# Mutating a nanobody against a bacterial ASCH domain

The starting design was a 126-residue nanobody (VHH) modelled against a bacterial ASCH domain-containing protein. All structures and outcomes here were computed, and none came from an experiment.

Target sequence: MKGLIIKPNWADLILSGKKTWEIRGSNTKIRGTIALIKSGTGMIFGTAVLTKSFHVTQTALDQGFRNHRIPETVEITYEKPHVWELTAVKRFEEPIPYTHPKGAVIWVNLPDELF

Starting nanobody: QVQLQESGGGLVQPGGSLRLSCAASGFTFDDVNMYWVRQAPEKGLEWVSTINEKGSSTYYKDSVKGRFTVSRDNAKNTLYLQMNSLKPEDAAQYYCAKAIDLGGARSGGLGKGIYRGQGTQVTVSS

Backbone model:
Amino acid sequence: MKGLIIKPNWADLILSGKKTWEIRGSNTKIRGTIALIKSGTGMIFGTAVLTKSFHVTQTALDQGFRNHRIPETVEITYEKPHVWELTAVKRFEEPIPYTHPKGAVIWVNLPDELF
Amino acid sequence: QVQLQESGGGLVQPGGSLRLSCAASGFTFDDVNMYWVRQAPEKGLEWVSTINEKGSSTYYKDSVKGRFTVSRDNAKNTLYLQMNSLKPEDAAQYYCAKAIDLGGARSGGLGKGIYRGQGTQVTVSS
């Protein structure tokens, strides 16, 4: 299973179901169930289903607060921002430790046996 | 072989403090995140705290934030948990833990993907 590394504050919004749009700098072809990792913690907090990846305009970002939960005070610096749309969030009762591969910043390959 | 030995548990009144220690050997201690987990009677393992390999980043379960402080001394291969303002719900067997290597993972859930020691008992009673 692929694990997505997300800053803890954004990951909490995803895990609560409030944030359905994870904003990234590029497209992804990964689809289906992914693990949700809070960056720096060495732990998996839940799963989501990645359903779509699409380029987003600044107008869509300005109108999309309900989905991305990013305040206007936070600058989005990507040249071509993309929405990675996450649904079917399952928050684990207890987070799962994993050994973080050195140099991994976006994705981690996790053995299915962890789940 | 990974070895973890917890100590410093005991009986304390509500509002009291304890400091747990964990002696580690059999792996490169300063290369890995370390964890505190706990288990109350008839309950599953509960994650309490995480500290990164350098000790520069710490993470806590919400119910212990502001009361517990995790630290490490990499020169001594030792993990610590300072527990302040203890509550009855903190009473548990406390374990220090290390995640198993990804190439060796054989199980899921909190208790299946970690090495842990024998634990140390924390009891909170008035």
């Amino acid at each position: 299973m692929k694990g997505l590394i997300i800053k803890p504050n954004w990951a909490d919004l995803i895990l609560s179901g409030k944030k359905t749009w994870e904003i990234r700098g590029s497209n992804t072809k990964i689809r289906g169930t992914i693990a949700l990792i809070k960056s720096g913690t060495g732990m998996i907090f839940g799963t989501a289903v990645l359903t779509k990846s699409f380029h987003v305009t600044q107008t869509a970002l300005d109108q999309g607060f309900r989905n991305h939960r990013i305040p206007e005070t936070v600058e989005i610096t990507y040249e071509k921002p993309h929405v990675w749309e996450l649904t079917a969030v399952k928050r684990f009762e207890e987070p799962i430790p994993y050994t973080h591969p050195k140099g991994a910043v976006i994705w981690v390959n996790l053995p299915d046996e962890l789940f | 072989q990974v070895q973890l030995q917890e100590s410093g548990g005991g009986l304390v009144q509500p509002g009291g403090s304890l400091r747990l220690s964990c002696a580690a050997s059999g792996f490169t201690f300063d290369d890995v995140n370390m964890y505190w987990v706990r288990q109350a009677p008839e309950k599953g393992l509960e994650w309490v705290s995480t500290i990164n390999e350098k000790g520069s980043s710490t993470y806590y379960k919400d119910s212990v934030k502001g009361r517990f402080t995790v630290s490490r001394d990499n020169a001594k291969n030792t993990l610590y948990l300072q527990m302040n303002s203890l509550k009855p719900e903190d009473a548990a067997q406390y374990y220090c833990a290390k995640a198993i290597d990804l190439g060796g993972a054989r199980s899921g859930g909190l208790g299946k993907g970690i090495y842990r020691g024998q634990g140390t008992q924390v009891t909170v009673s008035s």

Residues are numbered sequentially along each chain, not by an antibody scheme. The nanobody sat mainly on target loops. Its CDR1 Tyr35 hydrogen-bonded to the backbone of target Gly42 and lay against Met43 and Pro97, while its CDR2 Tyr59 covered target Gly40 and Thr41. In the framework, Trp47 rested on target Met43 and Pro95. Target Glu94 formed a hydrogen bond with the Trp47 backbone and a salt bridge with binder Lys61, but also pressed against the like-charged binder Glu46.

CDR3 supplied the rest. Its Ala99, Leu110 and Ile114 gathered around target Pro97, the backbone of its Ile100 hydrogen-bonded to target Thr99, and its Leu102 met target Pro111. Binder Gly108 and Gly109 paired with the backbones of target Glu113 and Leu114. Each mutant was compared with the baseline, meaning the best design up to that point.

1. The N33G+A105S mutant was predicted to lose much of its affinity. Asn33 in CDR1 had grazed target Gly40, Thr41 and Gly42, and Ala105 in CDR3 had brushed target Glu113 and Leu114. The mutant could not be placed reliably on the target. Glycine may have loosened CDR1, but the two mutations could not be judged separately, and neither was kept.

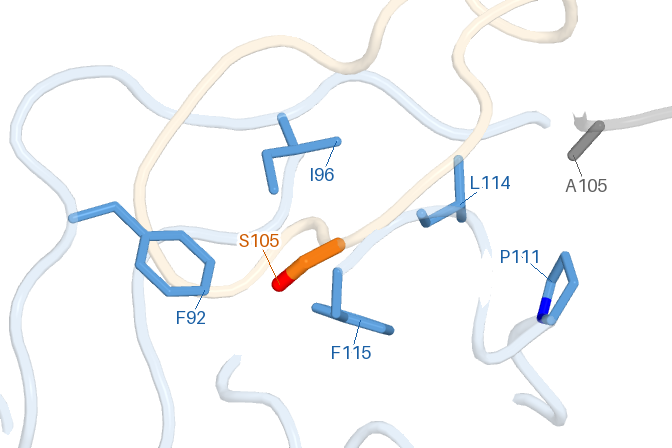
A105S laid onto the earlier pose, with the old side chain gray, the new one orange, and target Phe92, Ile96, Pro111, Leu114 and Phe115 blue. These views use one predicted model apiece and draw its polar contacts as dashes; only those that persist from model to model count as bonds in the text.

2. The computed outcome of G113A for engagement of the target was an improvement. Gly113 in CDR3 had made no lasting contact, whereas alanine lightly touched target Ile96, Pro97 and Leu114. A methyl group plausibly suited this nonpolar patch or steadied the loop, outweighing the lost backbone hydrogen bond between binder Gly109 and target Leu114. This mutant became the baseline.

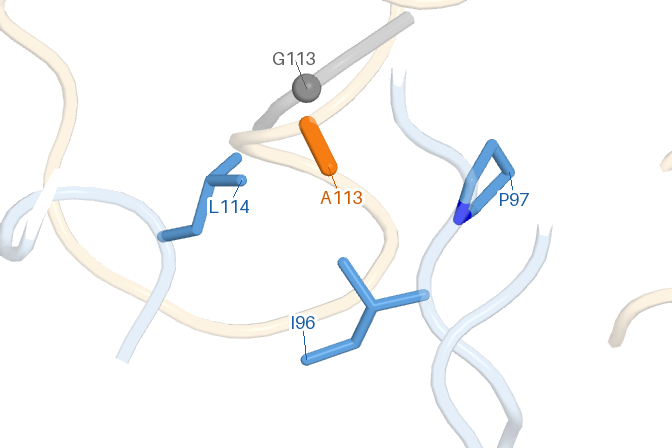
G113A with target Ile96, Pro97 and Leu114.

3. On a quick computational pass, G103L seemed binding-neutral. Leucine skimmed target Glu113 from a CDR3 position that had lacked a steady partner, while binder Leu102 came away from target Pro111. A hydrocarbon side chain probably had little to gain beside a charged glutamate. The baseline was unchanged.

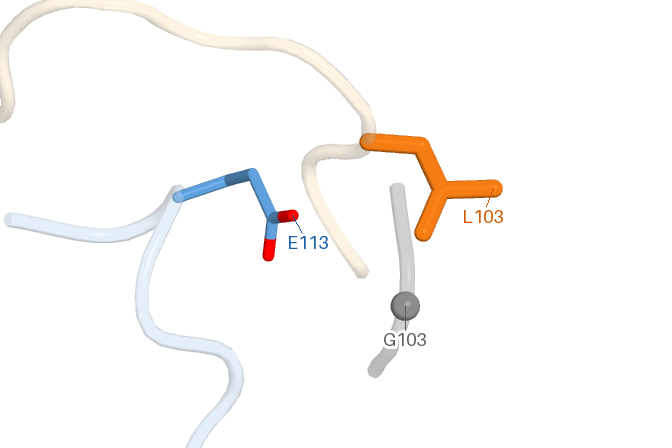
G103L with target Glu113, the old binder laid onto the new pose.

4. In silico, A105H lowered affinity for the target. Binder Ala105 had just reached target Glu113, but histidine held no stable contact at all. Its bulkier, more polar ring may have been hard to accommodate at this part of the interface. Alanine stayed.

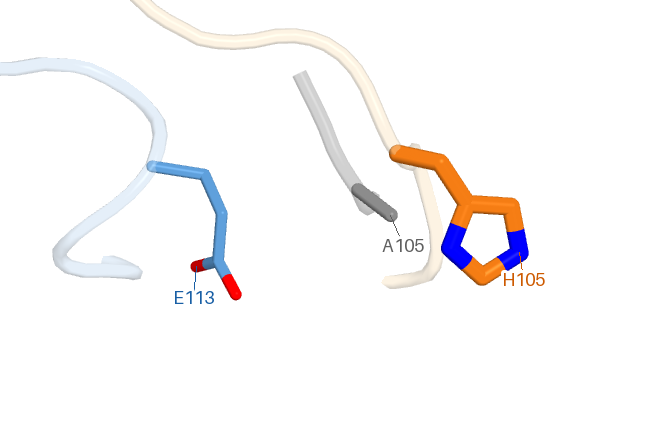
A105H with target Glu113.

5. The Y35I+Y59L mutant lost predicted affinity heavily. In the baseline, binder Tyr35 and Tyr59 had hydrogen-bonded to the backbones of target Gly42 and Gly40, respectively, with their rings against the surrounding surface. No dependable binding mode emerged for the mutant. Aliphatic side chains offer neither a hydroxyl nor a flat ring, which likely explained the loss, although each tyrosine's share was unknown. Both tyrosines were retained.

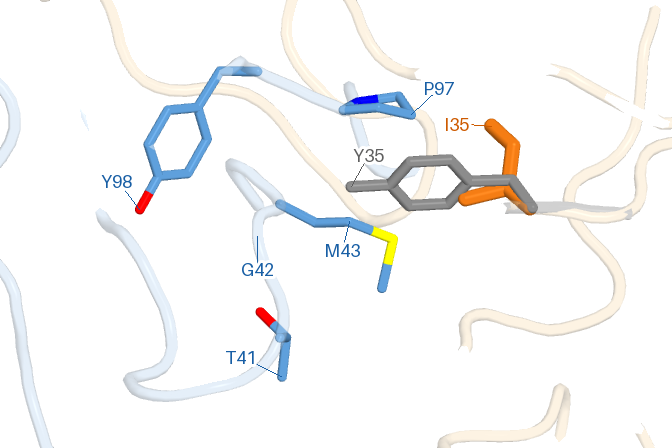
Y35I laid onto the earlier pose, with target Thr41, Gly42, Met43, Pro97 and Tyr98.

6. The modelled outcome of A99T for target engagement was a loss. Like alanine, the binder's new threonine lay against target Pro97 and Tyr98, and it added a hydrogen bond to target Thr99. However, binder Ile100 lost its backbone bond to that same residue, and binder Leu102 left target Pro111. The branched side chain may have displaced the loop at a cost greater than its gain, and it was not kept.

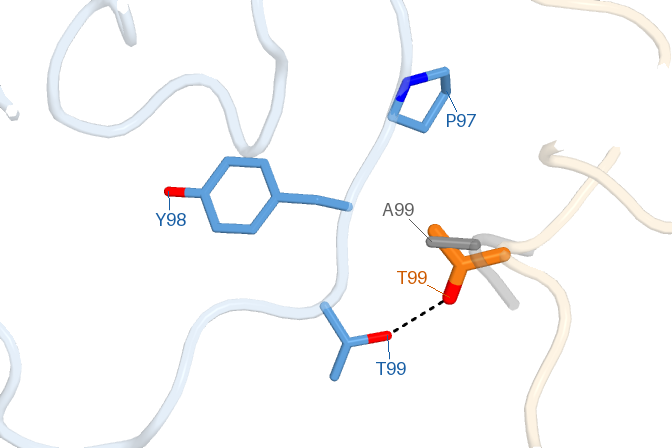
A99T with target Pro97, Tyr98 and Thr99.

7. In the prediction, D101S+L102P seemed to help binding. Binder Ser101 only grazed target Thr99, as aspartate had. Binder Pro102 settled on that threonine, whereas leucine had met target Pro111, and binder Asn33 gained a hydrogen bond to the backbone of target Thr41. Proline may have stiffened CDR3 in a useful shape, though this mutant could not separate that from the removal of a charge. Both mutations joined G113A in the baseline.

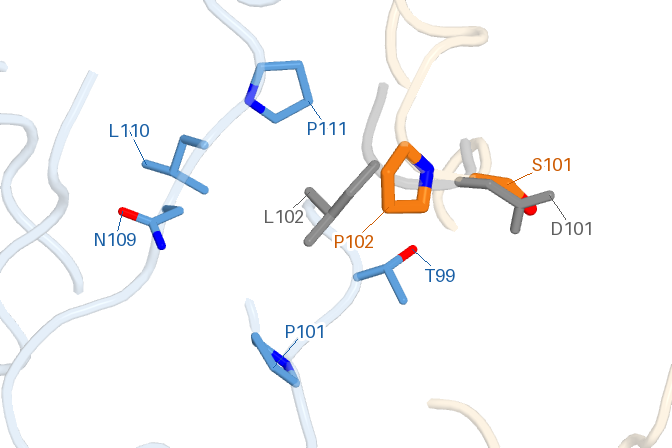
D101S+L102P with target Thr99, Pro101, Asn109, Leu110 and Pro111.

8. In silico, G103L on the updated baseline sharply lowered affinity. Neither glycine nor leucine engaged the target steadily. Binder Pro102 gained contact with target Pro111, but the hydrogen bonds from binder Asn33 to target Thr41 and binder Ile100 to target Thr99 disappeared. The same mutation had been neutral earlier, so the loop carrying Ser101 and Pro102 was perhaps less able to adjust to leucine. It was discarded.

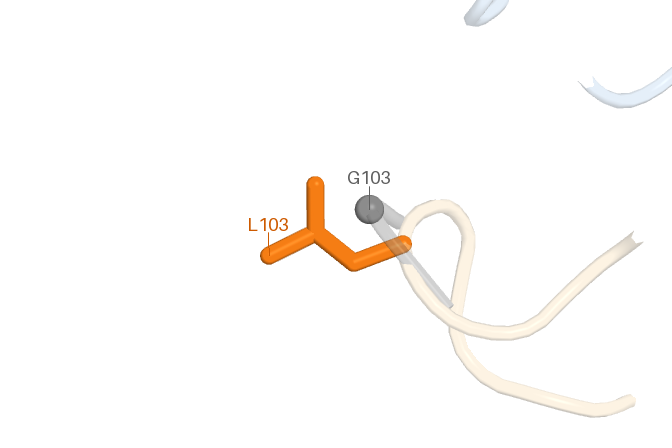
G103L, with no target residue close enough to be drawn.

9. The I114L mutant was predicted to suffer a large loss of affinity. Ile114 in CDR3 had rested on target Pro97, and with leucine the complex could not be modelled with confidence. The two side chains differ only in branching, which suggested that shape mattered here beyond hydrophobicity. Isoleucine remained.

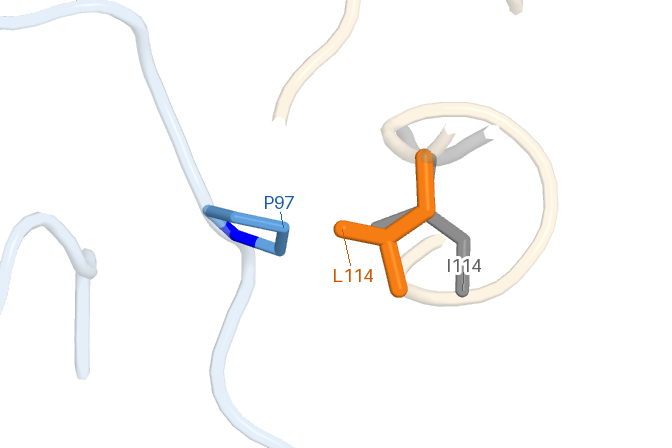
I114L with target Pro97.

10. For engagement of the target, the computed outcome of G103K was an improvement. Lysine, like glycine before it, had no persistent target partner, but binder Ala105 now nestled against target Pro111. Direct contacts did not explain the gain. Lysine is more comfortable in water than leucine and may have favored a better loop arrangement. G103K entered the baseline.

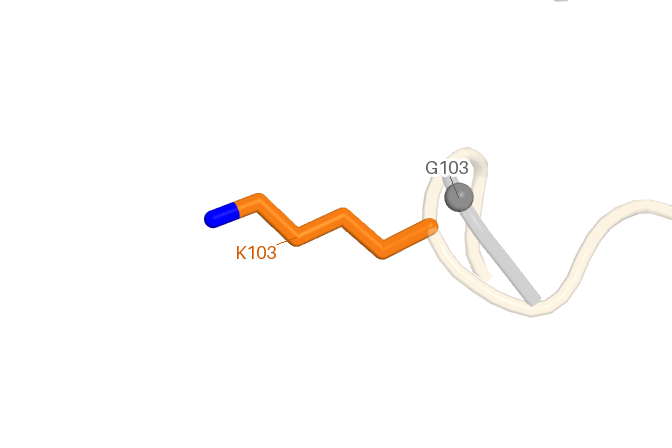
G103K, with no target residue near enough to show.

11. A quick computational look at S101D+A105G suggested no effect on binding. Binder Asp101 brushed target Thr99, as serine had, and also Pro111. Binder Gly105 gave up alanine's contacts with target Pro111 and Leu114. Backbone hydrogen bonds from binder Ile100 to target Thr99 and binder Ser107 to target Glu113 were also lost. In possible compensation, binder Pro102 moved from target Thr99 to Glu113 and Leu114, and binder Ala113 closed onto target Pro97. The baseline stood.

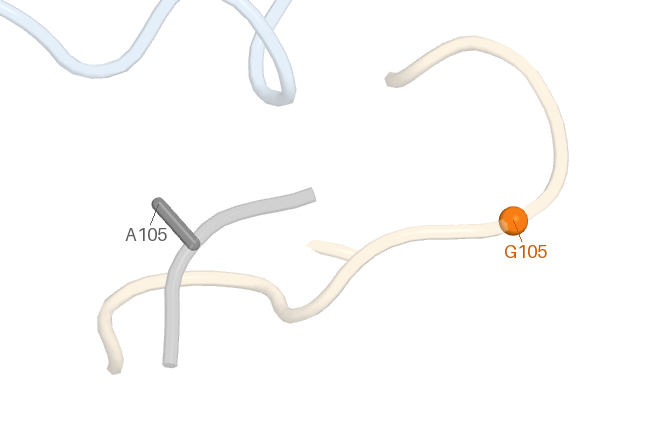
A105G, with the old binder laid onto the new pose and no target residue in drawing range.

12. In silico, A113L greatly lowered affinity for the target. Leucine pressed against target Ile96, Pro97 and Leu114, which alanine had only skimmed. Meanwhile, binder Ala99, Ile100 and Ala105 lost their respective holds on target Tyr98, Thr99 and Pro111. The larger side chain probably acted as a wedge, gaining local contact while lifting other parts of CDR3. It was not adopted.

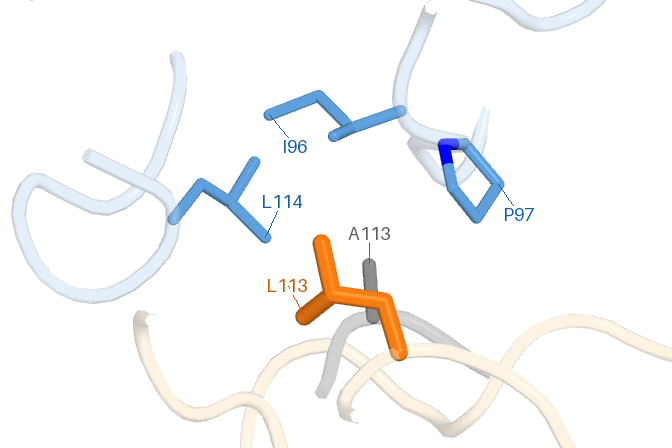
A113L with target Ile96, Pro97 and Leu114.

13. The A113Y mutant lost a great deal of predicted affinity. Alanine's light touch on target Ile96, Pro97 and Leu114 gave way to a complex with no trustworthy arrangement. Together with the glycine and leucine results, this implied room for about a methyl group at binder position 113, where alanine was kept.

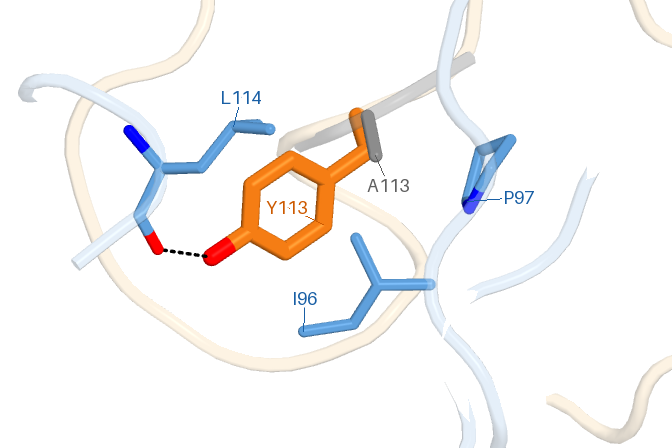
A113Y with target Ile96, Pro97 and Leu114.

14. The predicted outcome of T50L+R106Y for target engagement was a severe loss. Thr50 in CDR2 had made glancing contact with target Thr41 and Met43, as had Arg106 in CDR3 with target Glu113 and Leu114. The mutant found no convincing placement. Crowding near target Met43 or removing a positive charge near Glu113 could have contributed, but the cause was unresolved. Both mutations were dropped.

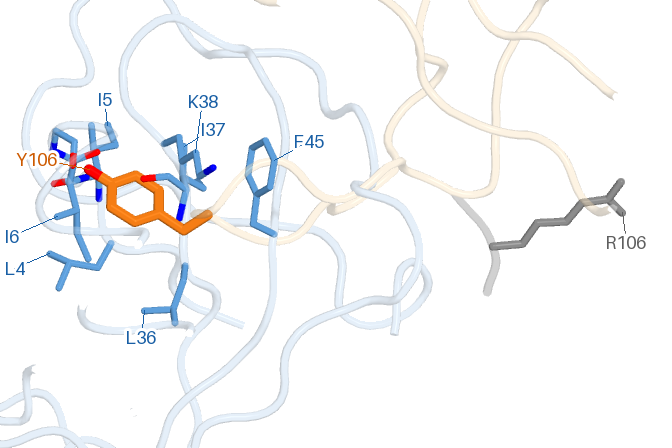
R106Y laid onto the earlier pose, with target residues including Ile6, Lys7, Lys38 and Phe45.

15. Modelled alone, A105G seemed binding-neutral. Glycine again surrendered the contacts with target Pro111 and Leu114, binder Ile100 and Ser107 lost their hydrogen bonds, and binder Pro102 shifted from target Thr99 to Glu113 and Leu114. The resemblance to mutant 11 suggested that glycine drove this rearrangement and that serine versus aspartate at binder position 101 mattered little. The baseline kept Ala105.

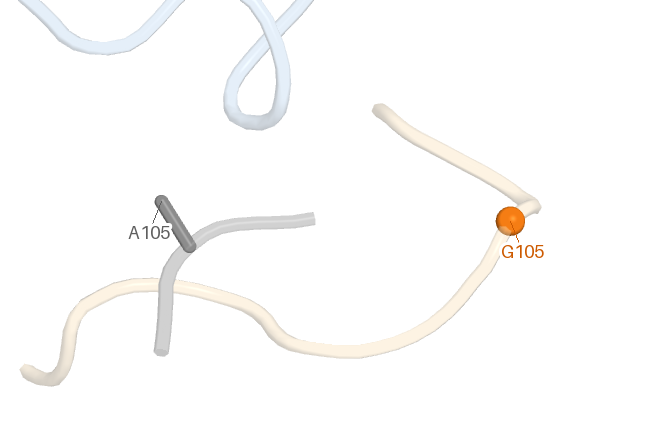
A105G, with the old binder laid onto the new pose and no target residue close enough to appear.

16. In silico, E53D did not alter affinity for the target. Neither acidic side chain made a sustained contact from this CDR2 position, so shortening it while keeping the charge presumably left the interface undisturbed. The mutation was not carried forward.

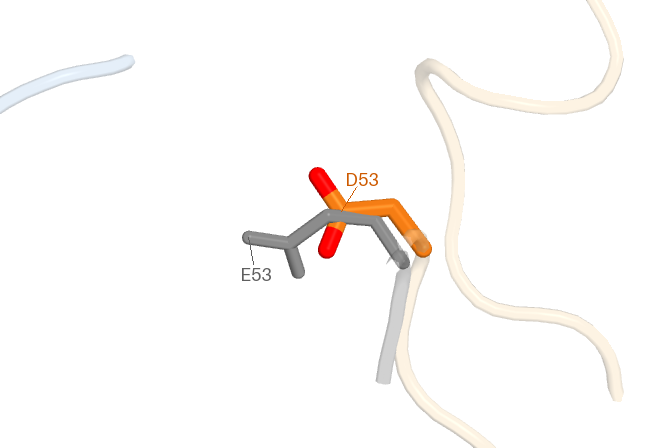
E53D, with no target residue near enough to be drawn.

17. The A99L+L110P mutant showed a steep fall in computed affinity. Binder Ala99 had lain against target Pro97 and Tyr98, and binder Leu110 against target Glu94 and Pro97. No reliable complex was obtained. Leucine may have overfilled a site where threonine had already fared poorly, and proline may have distorted CDR3, but neither effect was isolated. The baseline was retained.

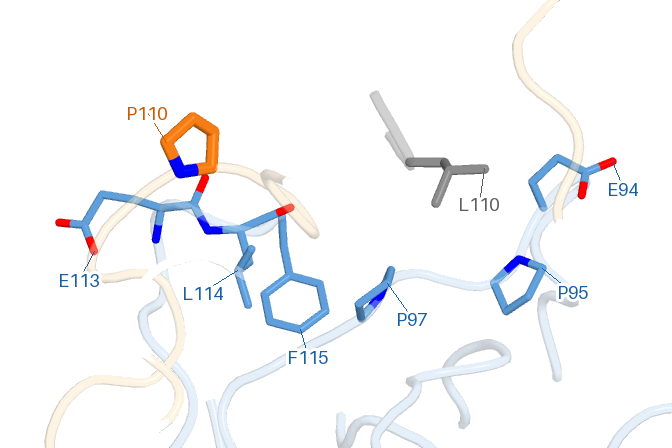
L110P laid onto the earlier pose, with target Glu94, Pro95, Pro97, Glu113, Leu114 and Phe115.

The best design overall carried D101S+L102P+G103K+G113A. It had a confidently modelled interface and was predicted to bind far better than the start.

Final nanobody: QVQLQESGGGLVQPGGSLRLSCAASGFTFDDVNMYWVRQAPEKGLEWVSTINEKGSSTYYKDSVKGRFTVSRDNAKNTLYLQMNSLKPEDAAQYYCAKAISPKGARSGGLGKAIYRGQGTQVTVSS

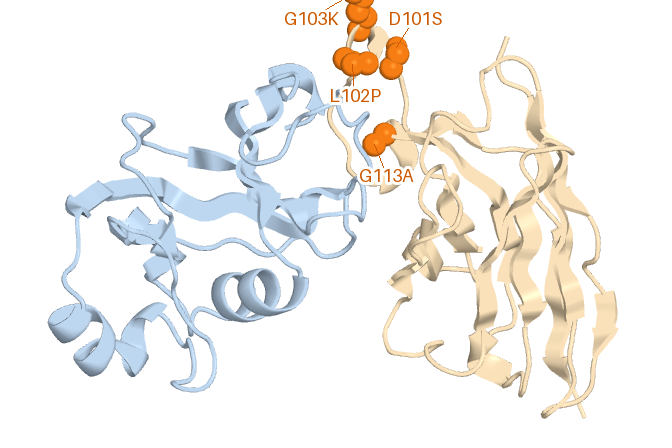
The whole final complex, with the target pale blue, the binder pale orange and the side chains that differ from the start as orange spheres.

Against this target, the predictions favored a binder that held both the stretch from Gly40 to Met43 and the loop around Pro97. Binder Tyr35 and Tyr59 supplied aromatic rings, with Tyr35 and Asn33 hydrogen-bonding to target backbone. A small Ala99, a nonpolar Leu110 and a β-branched Ile114 on the binder surrounded target Pro97. Framework Trp47 and Lys61 and the backbones of binder Ile100 and Ser107 added contacts, although those residues were never mutated.

The predicted gains all came from CDR3: alanine at 113, proline at 102 introduced alongside serine at 101, and lysine at 103. Position 105 accepted alanine or glycine. The predictions disfavored extra bulk at binder positions 99, 105 and 113, leucine at 114, leucine at 103 in the proline-bearing loop, and replacing both interface tyrosines with aliphatic residues. Around target Pro97, they favored side chains that fitted without displacing the rest of CDR3.